The surface this nanobody covers in the models lies on a HIT domain-containing protein from Tardiphaga. It takes in short stretches of strand and loop near the N-terminus, part of a helix further along the chain, and the end of the C-terminal helix. Structures and outcomes here are all computed, not measured, so read every effect on binding as a prediction.

Target sequence: MAAPSWSLHEQLQQDTIDIGDLPLSRALVVKDAHYPWLMLVPRRADTTEIIDLDEVAQGQLMTEINRVGRALKEITKCDKLNVAALGNMVPQLHVHIIARRKTDAAWPRPIWGVMPPLAHDAAEVQRFISELRRKIWLG

Starting nanobody (VHH): EVQLVESGGGLVQAGESLRLSCAASGSISGAYTVGWYRQPPGKQREGVAAILSDGDLVYAESVKGRFAISKANAKNTVYLQMNSLRPEDTAVYYCKVFLGGRDYWGQGTQVTVSS

Co-folded model of the target and the binder:
């Protein structure tokens, strides 16, 4: 008997760089250099909304949001974190954690629909990912 | 429940090498993470190295290029090879395994690096 498997939605895979697994979620960096932008995707089959997780998993998700958010804020020194779960385009449950600056391209609006994605400089994004990994898993 | 026992610590001179071992009482092949942490005298415990669930390796900046983490699933053992040791590497070294939703920690092994 094979257990149901989880896989990252194809669109999310295209839009992101994998940075590692937390106990519940896969952590990802979104491919848009305008914003330091992370995503957590709980590795649970058939899960489209937070209310689909049981209370233990919901608690674990919040713990992971906090861990990742603290790391992101420490690295970026941002003015504000935005945390959102918007699933109208991709139904698989995913949580955005975005470092916002008062000078960024979308301030004070949400980032959706404001700018087309900007490709990362390869060396710069790898340094960012290295810092994130150290803060999240070694911090 | 998994028990972890570290070994291989000791007193060495700066520039020398040590290899730490962490023996687990059960299988670690399903662990989400395995890692090494250290507590220098009078300081908080800090992360040294980890193997993530996808096999990627993470190192603290202070040890990158000098230390190497590995595991042997068939032996249920995690290793830390420590080269070019410095006095500031002096600490109690702990292994940690995150498995089955829980963190398991060893009792620690002392590493002392004299100048």
């Amino acid at each position: 008997m094979a257990a149901p498997s989880w896989s990252l939605h194809e669109q999310l895979q295209q839009d992101t760089i994998d940075i590692g697994d937390l106990p519940l979620s896969r952590a990802l960096v979104v491919k848009d250099a305008h914003y330091p932008w992370l995503m957590l995707v709980p590795r649970r089959a058939d899960t489209t909304e937070i209310i689909d997780l049981d209370e233990v998993a919901q608690g674990q998700l919040m713990t992971e949001i906090n861990r990742v958010g603290r790391a992101l804020k420490e690295i970026t020194k941002c003015d504000k974190l935005n945390v959102a779960a918007l699933g109208n385009m991709v139904p698989q449950l995913h949580v955005h954690i975005i470092a916002r600056r008062k000078t960024d391209a979308a301030w004070p609006r949400p980032i959706w629909g404001v700018m087309p994605p900007l490709a990362h400089d390869a060396a710069e994004v790898q340094r960012f990912i290295s810092e994130l990994r150290r803060k999240i898993w070694l911090g | 429940e998994v028990q972890l026992v570290e070994s291989g610590g000791g007193l060495v001179q700066a520039g020398e090498s040590l290899r730490l071992s962490c023996a687990a009482s059960g299988s670690i092949s399903g662990a989400y993470t395995v890692g090494w942490y250290r507590q220098p005298p009078g300081k908080q415990r800090e992360g040294v190295a980890a193997i993530l669930s996808d096999g990627d390796l993470v190192y603290a900046e202070s040890v990158k290029g000098r230390f190497a983490i590995s595991k042997a699933n068939a032996k249920n053992t995690v290793y830390l090879q420590m080269n070019s040791l410095r006095p500031e590497d002096t600490a109690v070294y702990y292994c940690k395994v995150f498995l089955g939703g829980r963190d398991y920690w060893g009792q620690g092994t002392q590493v002392t690096v004299s100048s």

Residues are numbered sequentially along each chain, not by an antibody numbering scheme. Mutations are always in the binder. Each design is built on, and compared with, the best one so far, called the incumbent. The first incumbent is the starting nanobody, which the models cannot place on the target with confidence.

S53W: a worse binder, by prediction. The mutation swaps a small hydroxyl side chain in CDR2 for the largest aromatic one. Neither version has a dependable placement on the target, so there are no contacts to explain the drop, and the serine stays.

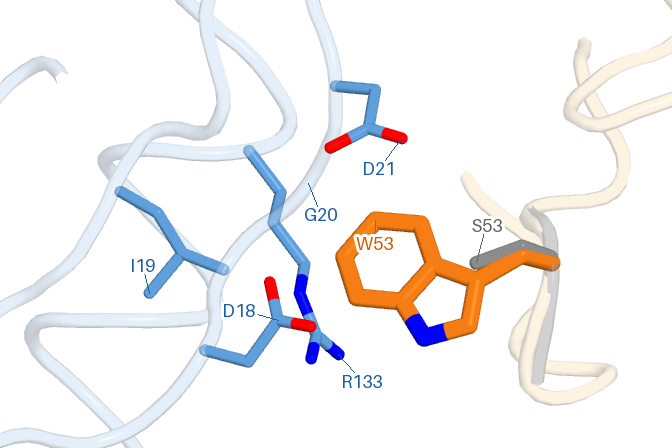
S53W with target Asp18, Ile19, Gly20, Asp21 and Arg133, the old binder laid onto the new pose; in the close-ups the old side chain is gray, the new one orange and target residues blue. Throughout, dashed lines are the polar contacts of just the one model drawn; only those that persist from model to model count as bonds in the text.

The A50F variant shows poorer predicted binding. Ala50, at the start of CDR2, gives way to a phenyl ring that needs much more room than a methyl group. The binder's position remains uncertain, so whether crowding is the cause is unknown. The mutation is dropped.

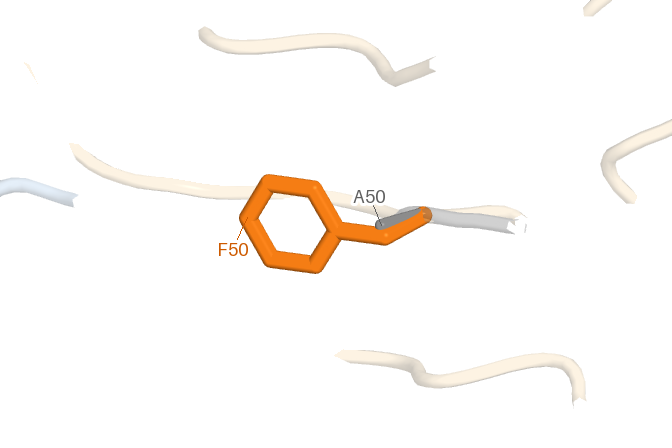
A50F, with the old binder laid onto the new pose and no target residue near enough to draw.

For A50E, L52Q and S53K together, predicted binding to the target is lower. These mutations add two charges to CDR2 and replace a hydrophobic leucine with a polar amide. No reliable binding mode emerges, and the loss cannot be assigned to any one of the three. None is kept.

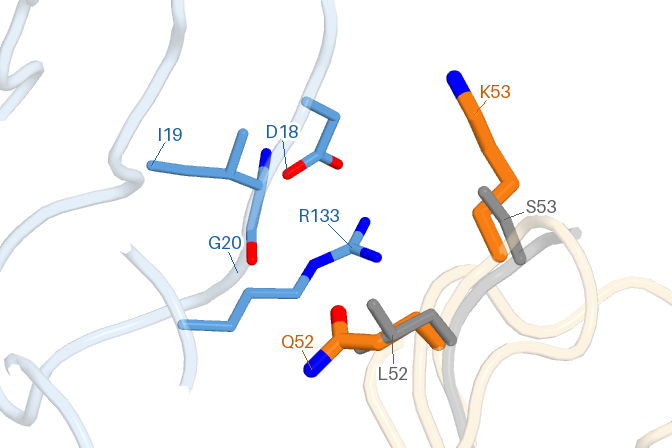
L52Q and S53K with target Asp18, Ile19, Gly20 and Arg133, the old binder laid onto the new pose.

Y59L: essentially no change in predicted binding. At the far end of CDR2, an aromatic ring and its hydroxyl are exchanged for a smaller aliphatic side chain. The complex is still poorly defined, and the starting nanobody remains the incumbent.

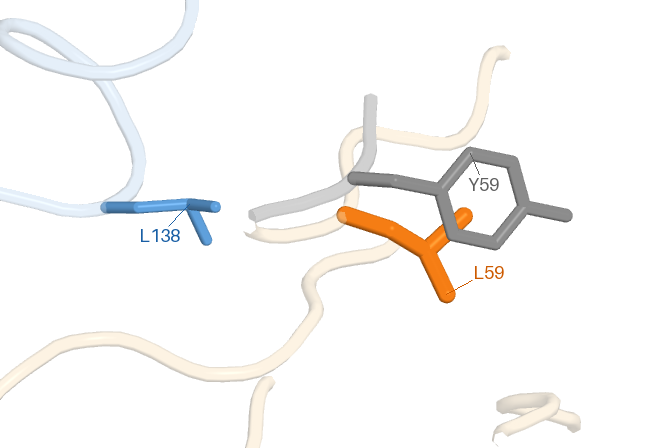
Y59L with target Leu138.

The V58D variant shows poorer binding in the models. It puts a carboxylate where CDR2 had a small hydrophobic branch. Aspartate is costly to bury without a partner, but with no settled pose that is only a possible reason. Val58 is retained.

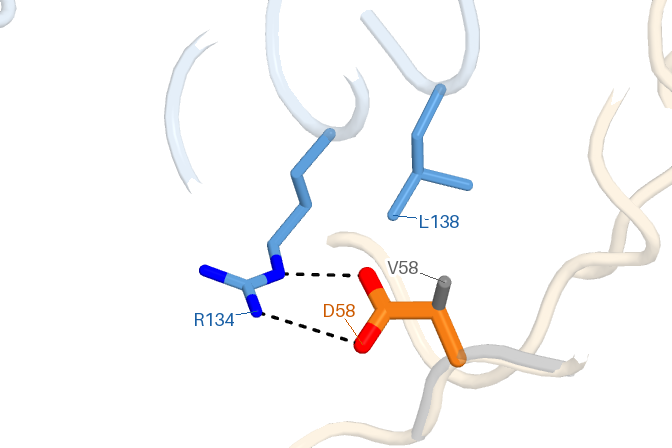
V58D with target Arg134 and Leu138, the old binder laid onto the new pose.

For V58Y, computed binding to the target is lower. This time the same position receives a large aromatic side chain, and the models again fail to settle on an arrangement. Neither a negative charge nor a ring improves on valine in this background.

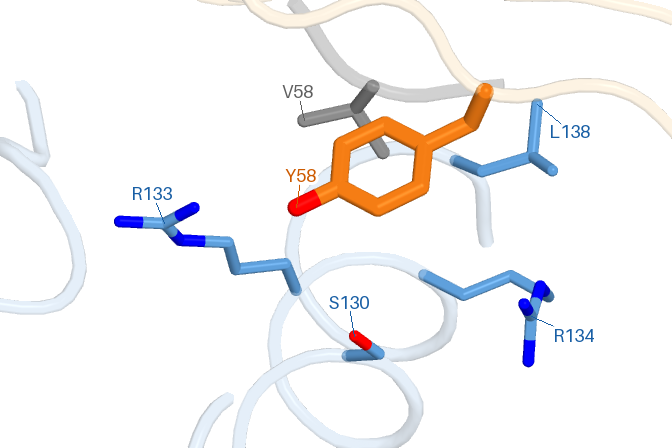
V58Y with target Ser130, Arg133, Arg134 and Leu138.

A50L with V58L: a worse predicted binder. Both mutations enlarge a CDR2 side chain while keeping it aliphatic. The extra hydrophobic surface does not produce a well-defined complex, and the effects of the two leucines cannot be separated. The incumbent is unchanged.

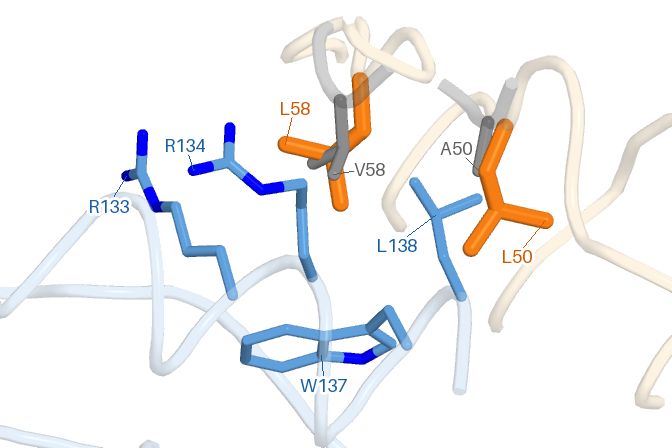
V58L and A50L with target Arg133, Arg134, Trp137 and Leu138.

The D54R variant shows far better predicted binding, and the nanobody now takes up a confident pose. The new Arg54 in CDR2 forms salt bridges with target Asp18 and Asp21, and rests against Asp21 and Arg26, all of them strand residues.

The original aspartate would have brought a negative charge to this acidic pair. Arginine reverses that charge, and its long side chain ends in a broad guanidinium group that can engage both carboxylates. This probably anchors the loop, and it appears to outweigh the nearby positive charge of target Arg26. The design becomes the incumbent.

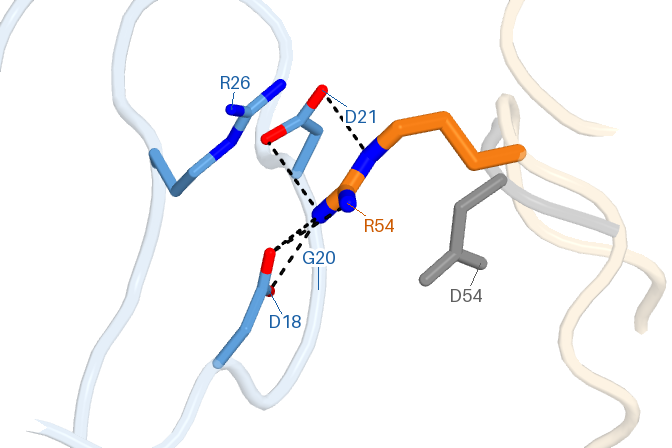
D54R with target Asp18, Gly20, Asp21 and Arg26.

For S53N with L57T, predicted binding to the target is higher. In CDR2, Ser53 only grazes target Asp21, whereas the longer Asn53 lies against it and makes a hydrogen bond, a natural role for an amide beside a carboxylate. Leu57 has no consistent contact, but Thr57 makes a backbone hydrogen bond to target Arg133 in the C-terminal helix.

Because that bond uses the main chain, threonine may act through the shape of the loop. Either mutation could account for the gain, and both are carried forward.

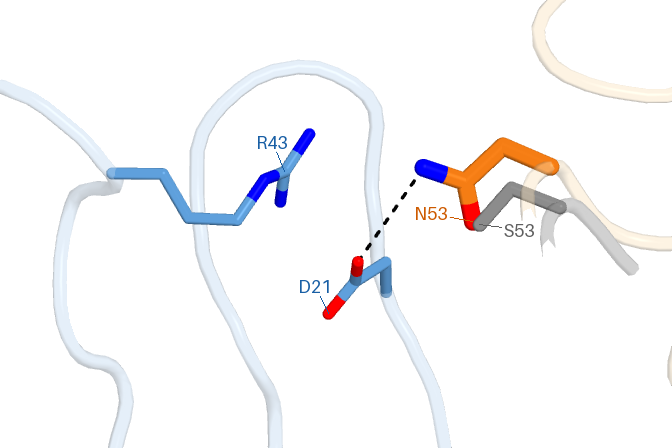
S53N with target Asp21 and Arg43.

V58I, F98L and G101F together: a better binder, by prediction. In CDR2, Val58 already sits against target Arg133, Arg134 and Leu138, and the slightly larger Ile58 keeps those contacts while reaching Trp137. In CDR3, Leu98 meets target Pro23 just as Phe98 does. Gly101 has no lasting contact, while the ring of Phe101 covers target Pro23 and the helix residues Val56 and Gln60.

Two framework residues also gain hydrogen bonds: binder Tyr37 to the backbone of target Trp137, and binder Gly47, backbone to backbone, with target Leu138. Arg54 no longer packs against Asp21 but keeps its salt bridges. Wider nonpolar coverage is a plausible source of the improvement, though no single mutation can claim it. All three enter the incumbent.

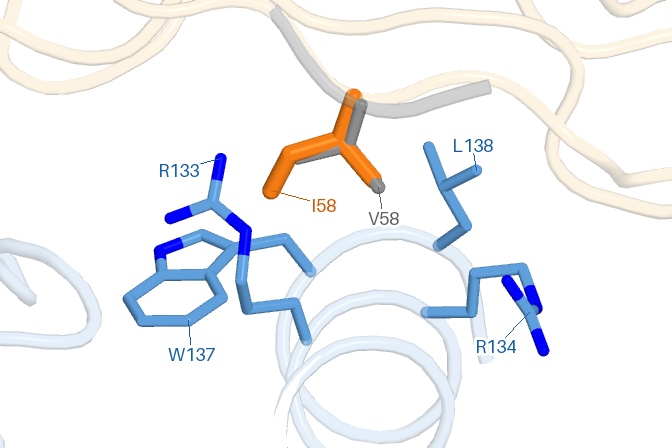
V58I with target Arg133, Arg134, Trp137 and Leu138.

The T33M and L52I variant shows poorer predicted binding. At position 33 in CDR1, methionine only brushes target Trp137, as threonine does. At position 52 in CDR2, isoleucine lies against that tryptophan, as leucine does. These similar contacts do not explain the result. The backbone hydrogen bond from binder Thr57 to target Arg133 disappears, which may reflect a small shift of the loop. Neither mutation is adopted.

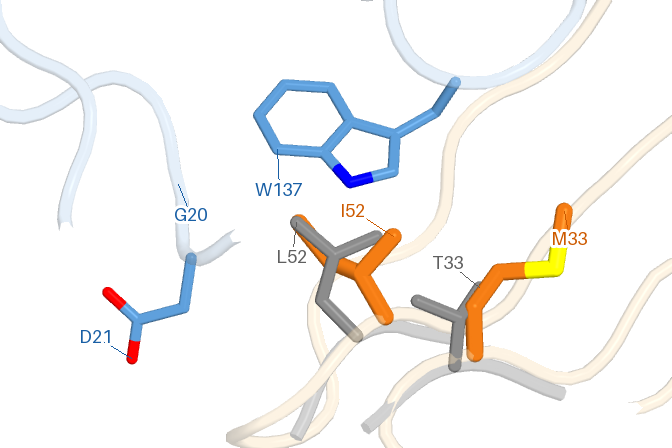
L52I and T33M with target Gly20, Asp21 and Trp137.

For N53S, R54D and L98Y together, modelled binding to the target is far lower. The first two restore the starting residues in CDR2. Ser53 gives up the hydrogen bond to target Asp21, and Asp54 holds no stable contact in place of the salt bridges to Asp18 and Asp21. Binder Gly47 and Thr57 also lose their backbone hydrogen bonds.

In CDR3, Tyr98 keeps the contact with target Pro23 and adds a hydrogen bond to Gln60, and framework Glu61 comes to rest on target Arg134. These gains do not compensate. The charge reversal at position 54 is the likeliest cause, although it is not isolated here, and the incumbent stands.

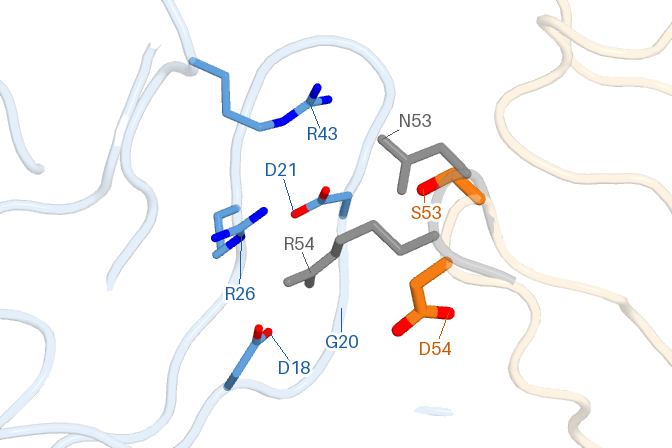
R54D and N53S with target Asp18, Gly20, Asp21, Arg26 and Arg43.

R54F with Y59F: a far worse predicted binder. Phe54 lies against target Asp18 and Arg26, but an uncharged ring cannot replace the salt bridges. Position 59 makes only glancing contact with target Arg134 and Leu138, with or without its hydroxyl.

Elsewhere, the Thr57 bond to target Arg133 is lost. Binder Ile58 comes away from target Arg134, while binder Glu61 packs against that arginine and binder Lys64 brings a like charge near it. The result suggests that filling the space by the aspartates is no substitute for pairing with them. Both mutations are discarded.

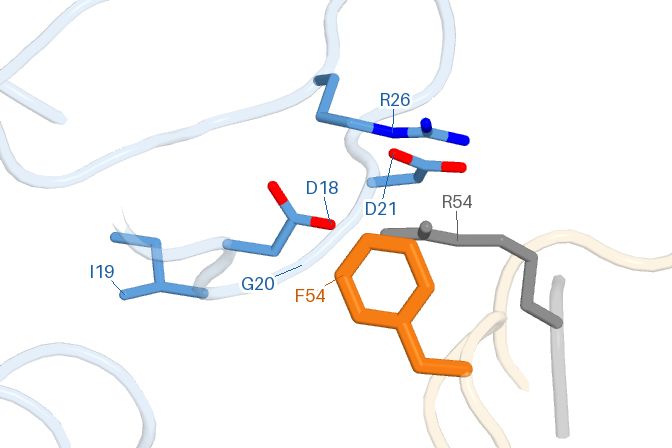
R54F with target Asp18, Ile19, Gly20, Asp21 and Arg26.

The R54K and F101T variant shows much poorer predicted binding. Lys54 keeps the positive charge and the salt bridge to target Asp18, but it misses Asp21 and is still close to Arg26. The small Thr101 leaves target Pro23 and Val56 and only skims Gln60. The Thr57 bond to target Arg133 goes as well.

Lysine's compact ammonium group may be less able than guanidinium to span both aspartates, but the missing CDR3 ring could matter as much. Arg54 and Phe101 stay.

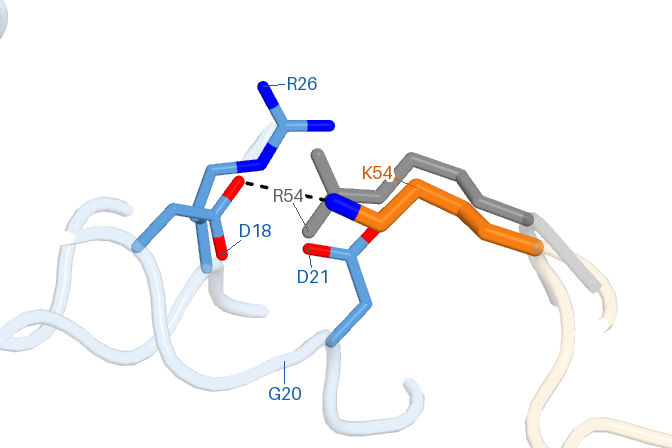
R54K with target Asp18, Gly20, Asp21 and Arg26.

For R54N, predicted binding to the target is lower. The short, neutral Asn54 makes no persistent contact, so the salt bridges to target Asp18 and Asp21 vanish, along with the Thr57 bond to target Arg133. As a single mutation, this shows directly that the models prefer the arginine, even though removing it relieves the like-charge approach to target Arg26. The incumbent is kept.

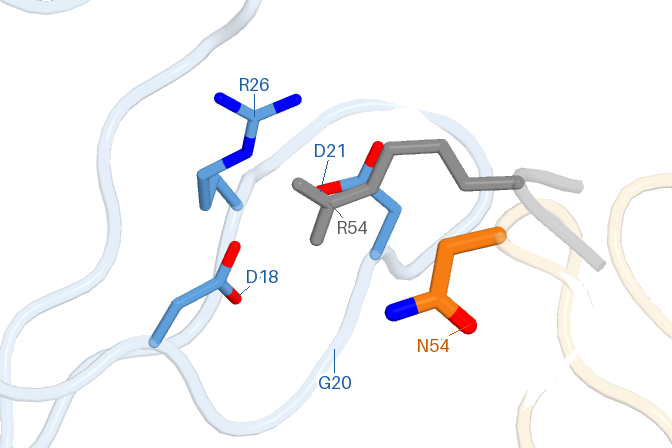
R54N with target Asp18, Gly20, Asp21 and Arg26.

L52T: a worse binder in the models. Leu52 packs against the indole of target Trp137, which the shorter, more polar threonine hardly reaches. Binder Asn53 loses its hydrogen bond and packing with target Asp21, and binder Gly47 loses its bond with target Leu138. Arg54 gains contact with target Gly20, and binder Lys96 comes near the like charge of target Arg67.

These scattered changes suggest that leucine helps seat the whole binder as well as covering the tryptophan, and it is retained.

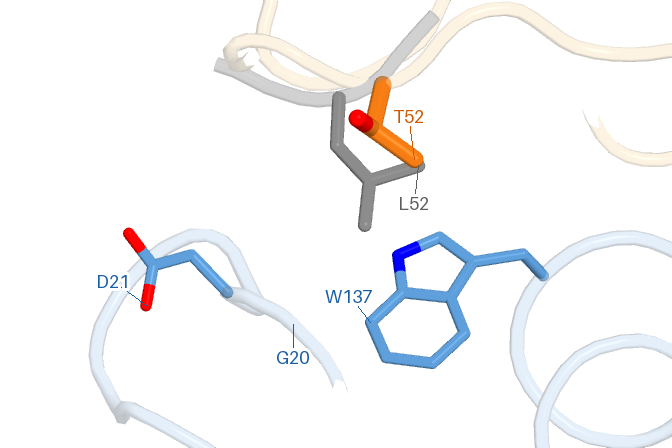
L52T with target Gly20, Asp21 and Trp137.

The N53K variant shows essentially unchanged predicted binding. Lys53 makes no regular contact with the target, so the hydrogen bond and packing between Asn53 and target Asp21 are lost at little apparent cost. That bond therefore seems dispensable, and a positive charge close to an aspartate does not guarantee a salt bridge. With no gain, the incumbent keeps Asn53.

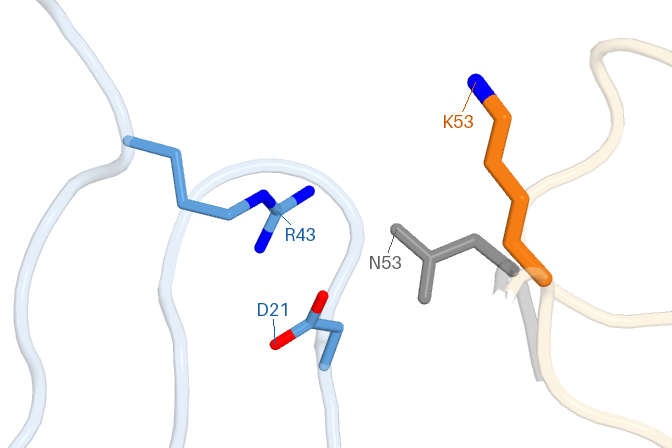
N53K with target Asp21 and Arg43.

The best design overall is the one completed by V58I, F98L and G101F, which also carries D54R, S53N and L57T. It is predicted to bind far better than the starting nanobody, through a confidently modelled interface.

Final sequence: EVQLVESGGGLVQAGESLRLSCAASGSISGAYTVGWYRQPPGKQREGVAAILNRGDTIYAESVKGRFAISKANAKNTVYLQMNSLRPEDTAVYYCKVLLGFRDYWGQGTQVTVSS

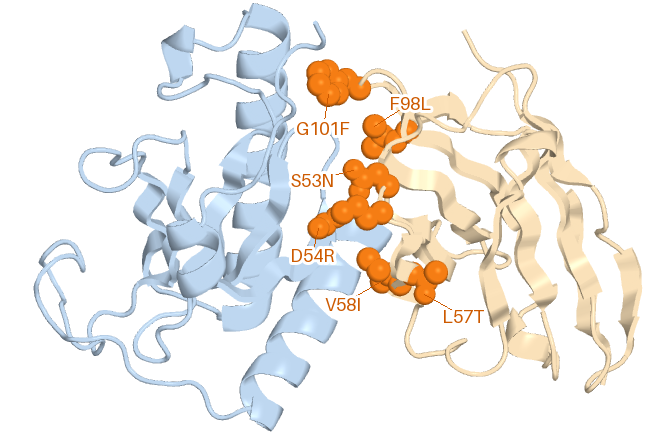
The whole final complex, with the target pale blue, the binder pale orange and the side chains that differ from the start shown as orange spheres.

Against this target, the predictions favor above all an arginine at binder position 54, paired with target Asp18 and Asp21. No design with aspartate, asparagine, phenylalanine or lysine there does as well. At the target's C-terminal helix, they favor aliphatic side chains, with binder Leu52 on Trp137 and binder Ile58 among Arg133, Arg134, Trp137 and Leu138. Hydrogen bonds involving binder Tyr37, Gly47 and Thr57 accompany this packing. Binder Asp56 and Glu61 form salt bridges with target Arg133 and Arg134 respectively, though neither is tested by mutation.

Around target Pro23, the favored design offers nonpolar surface from binder Tyr32, Leu98 and Phe101, with the last extending to target Val56 and Gln60. The support for positions 57, 58, 98 and 101 in their final form comes from combined mutations, while position 53 accepts either asparagine or lysine. The changes to avoid, as far as the predictions go, are replacing Arg54, putting a small polar residue at position 52 and, less certainly, giving up the ring at position 101.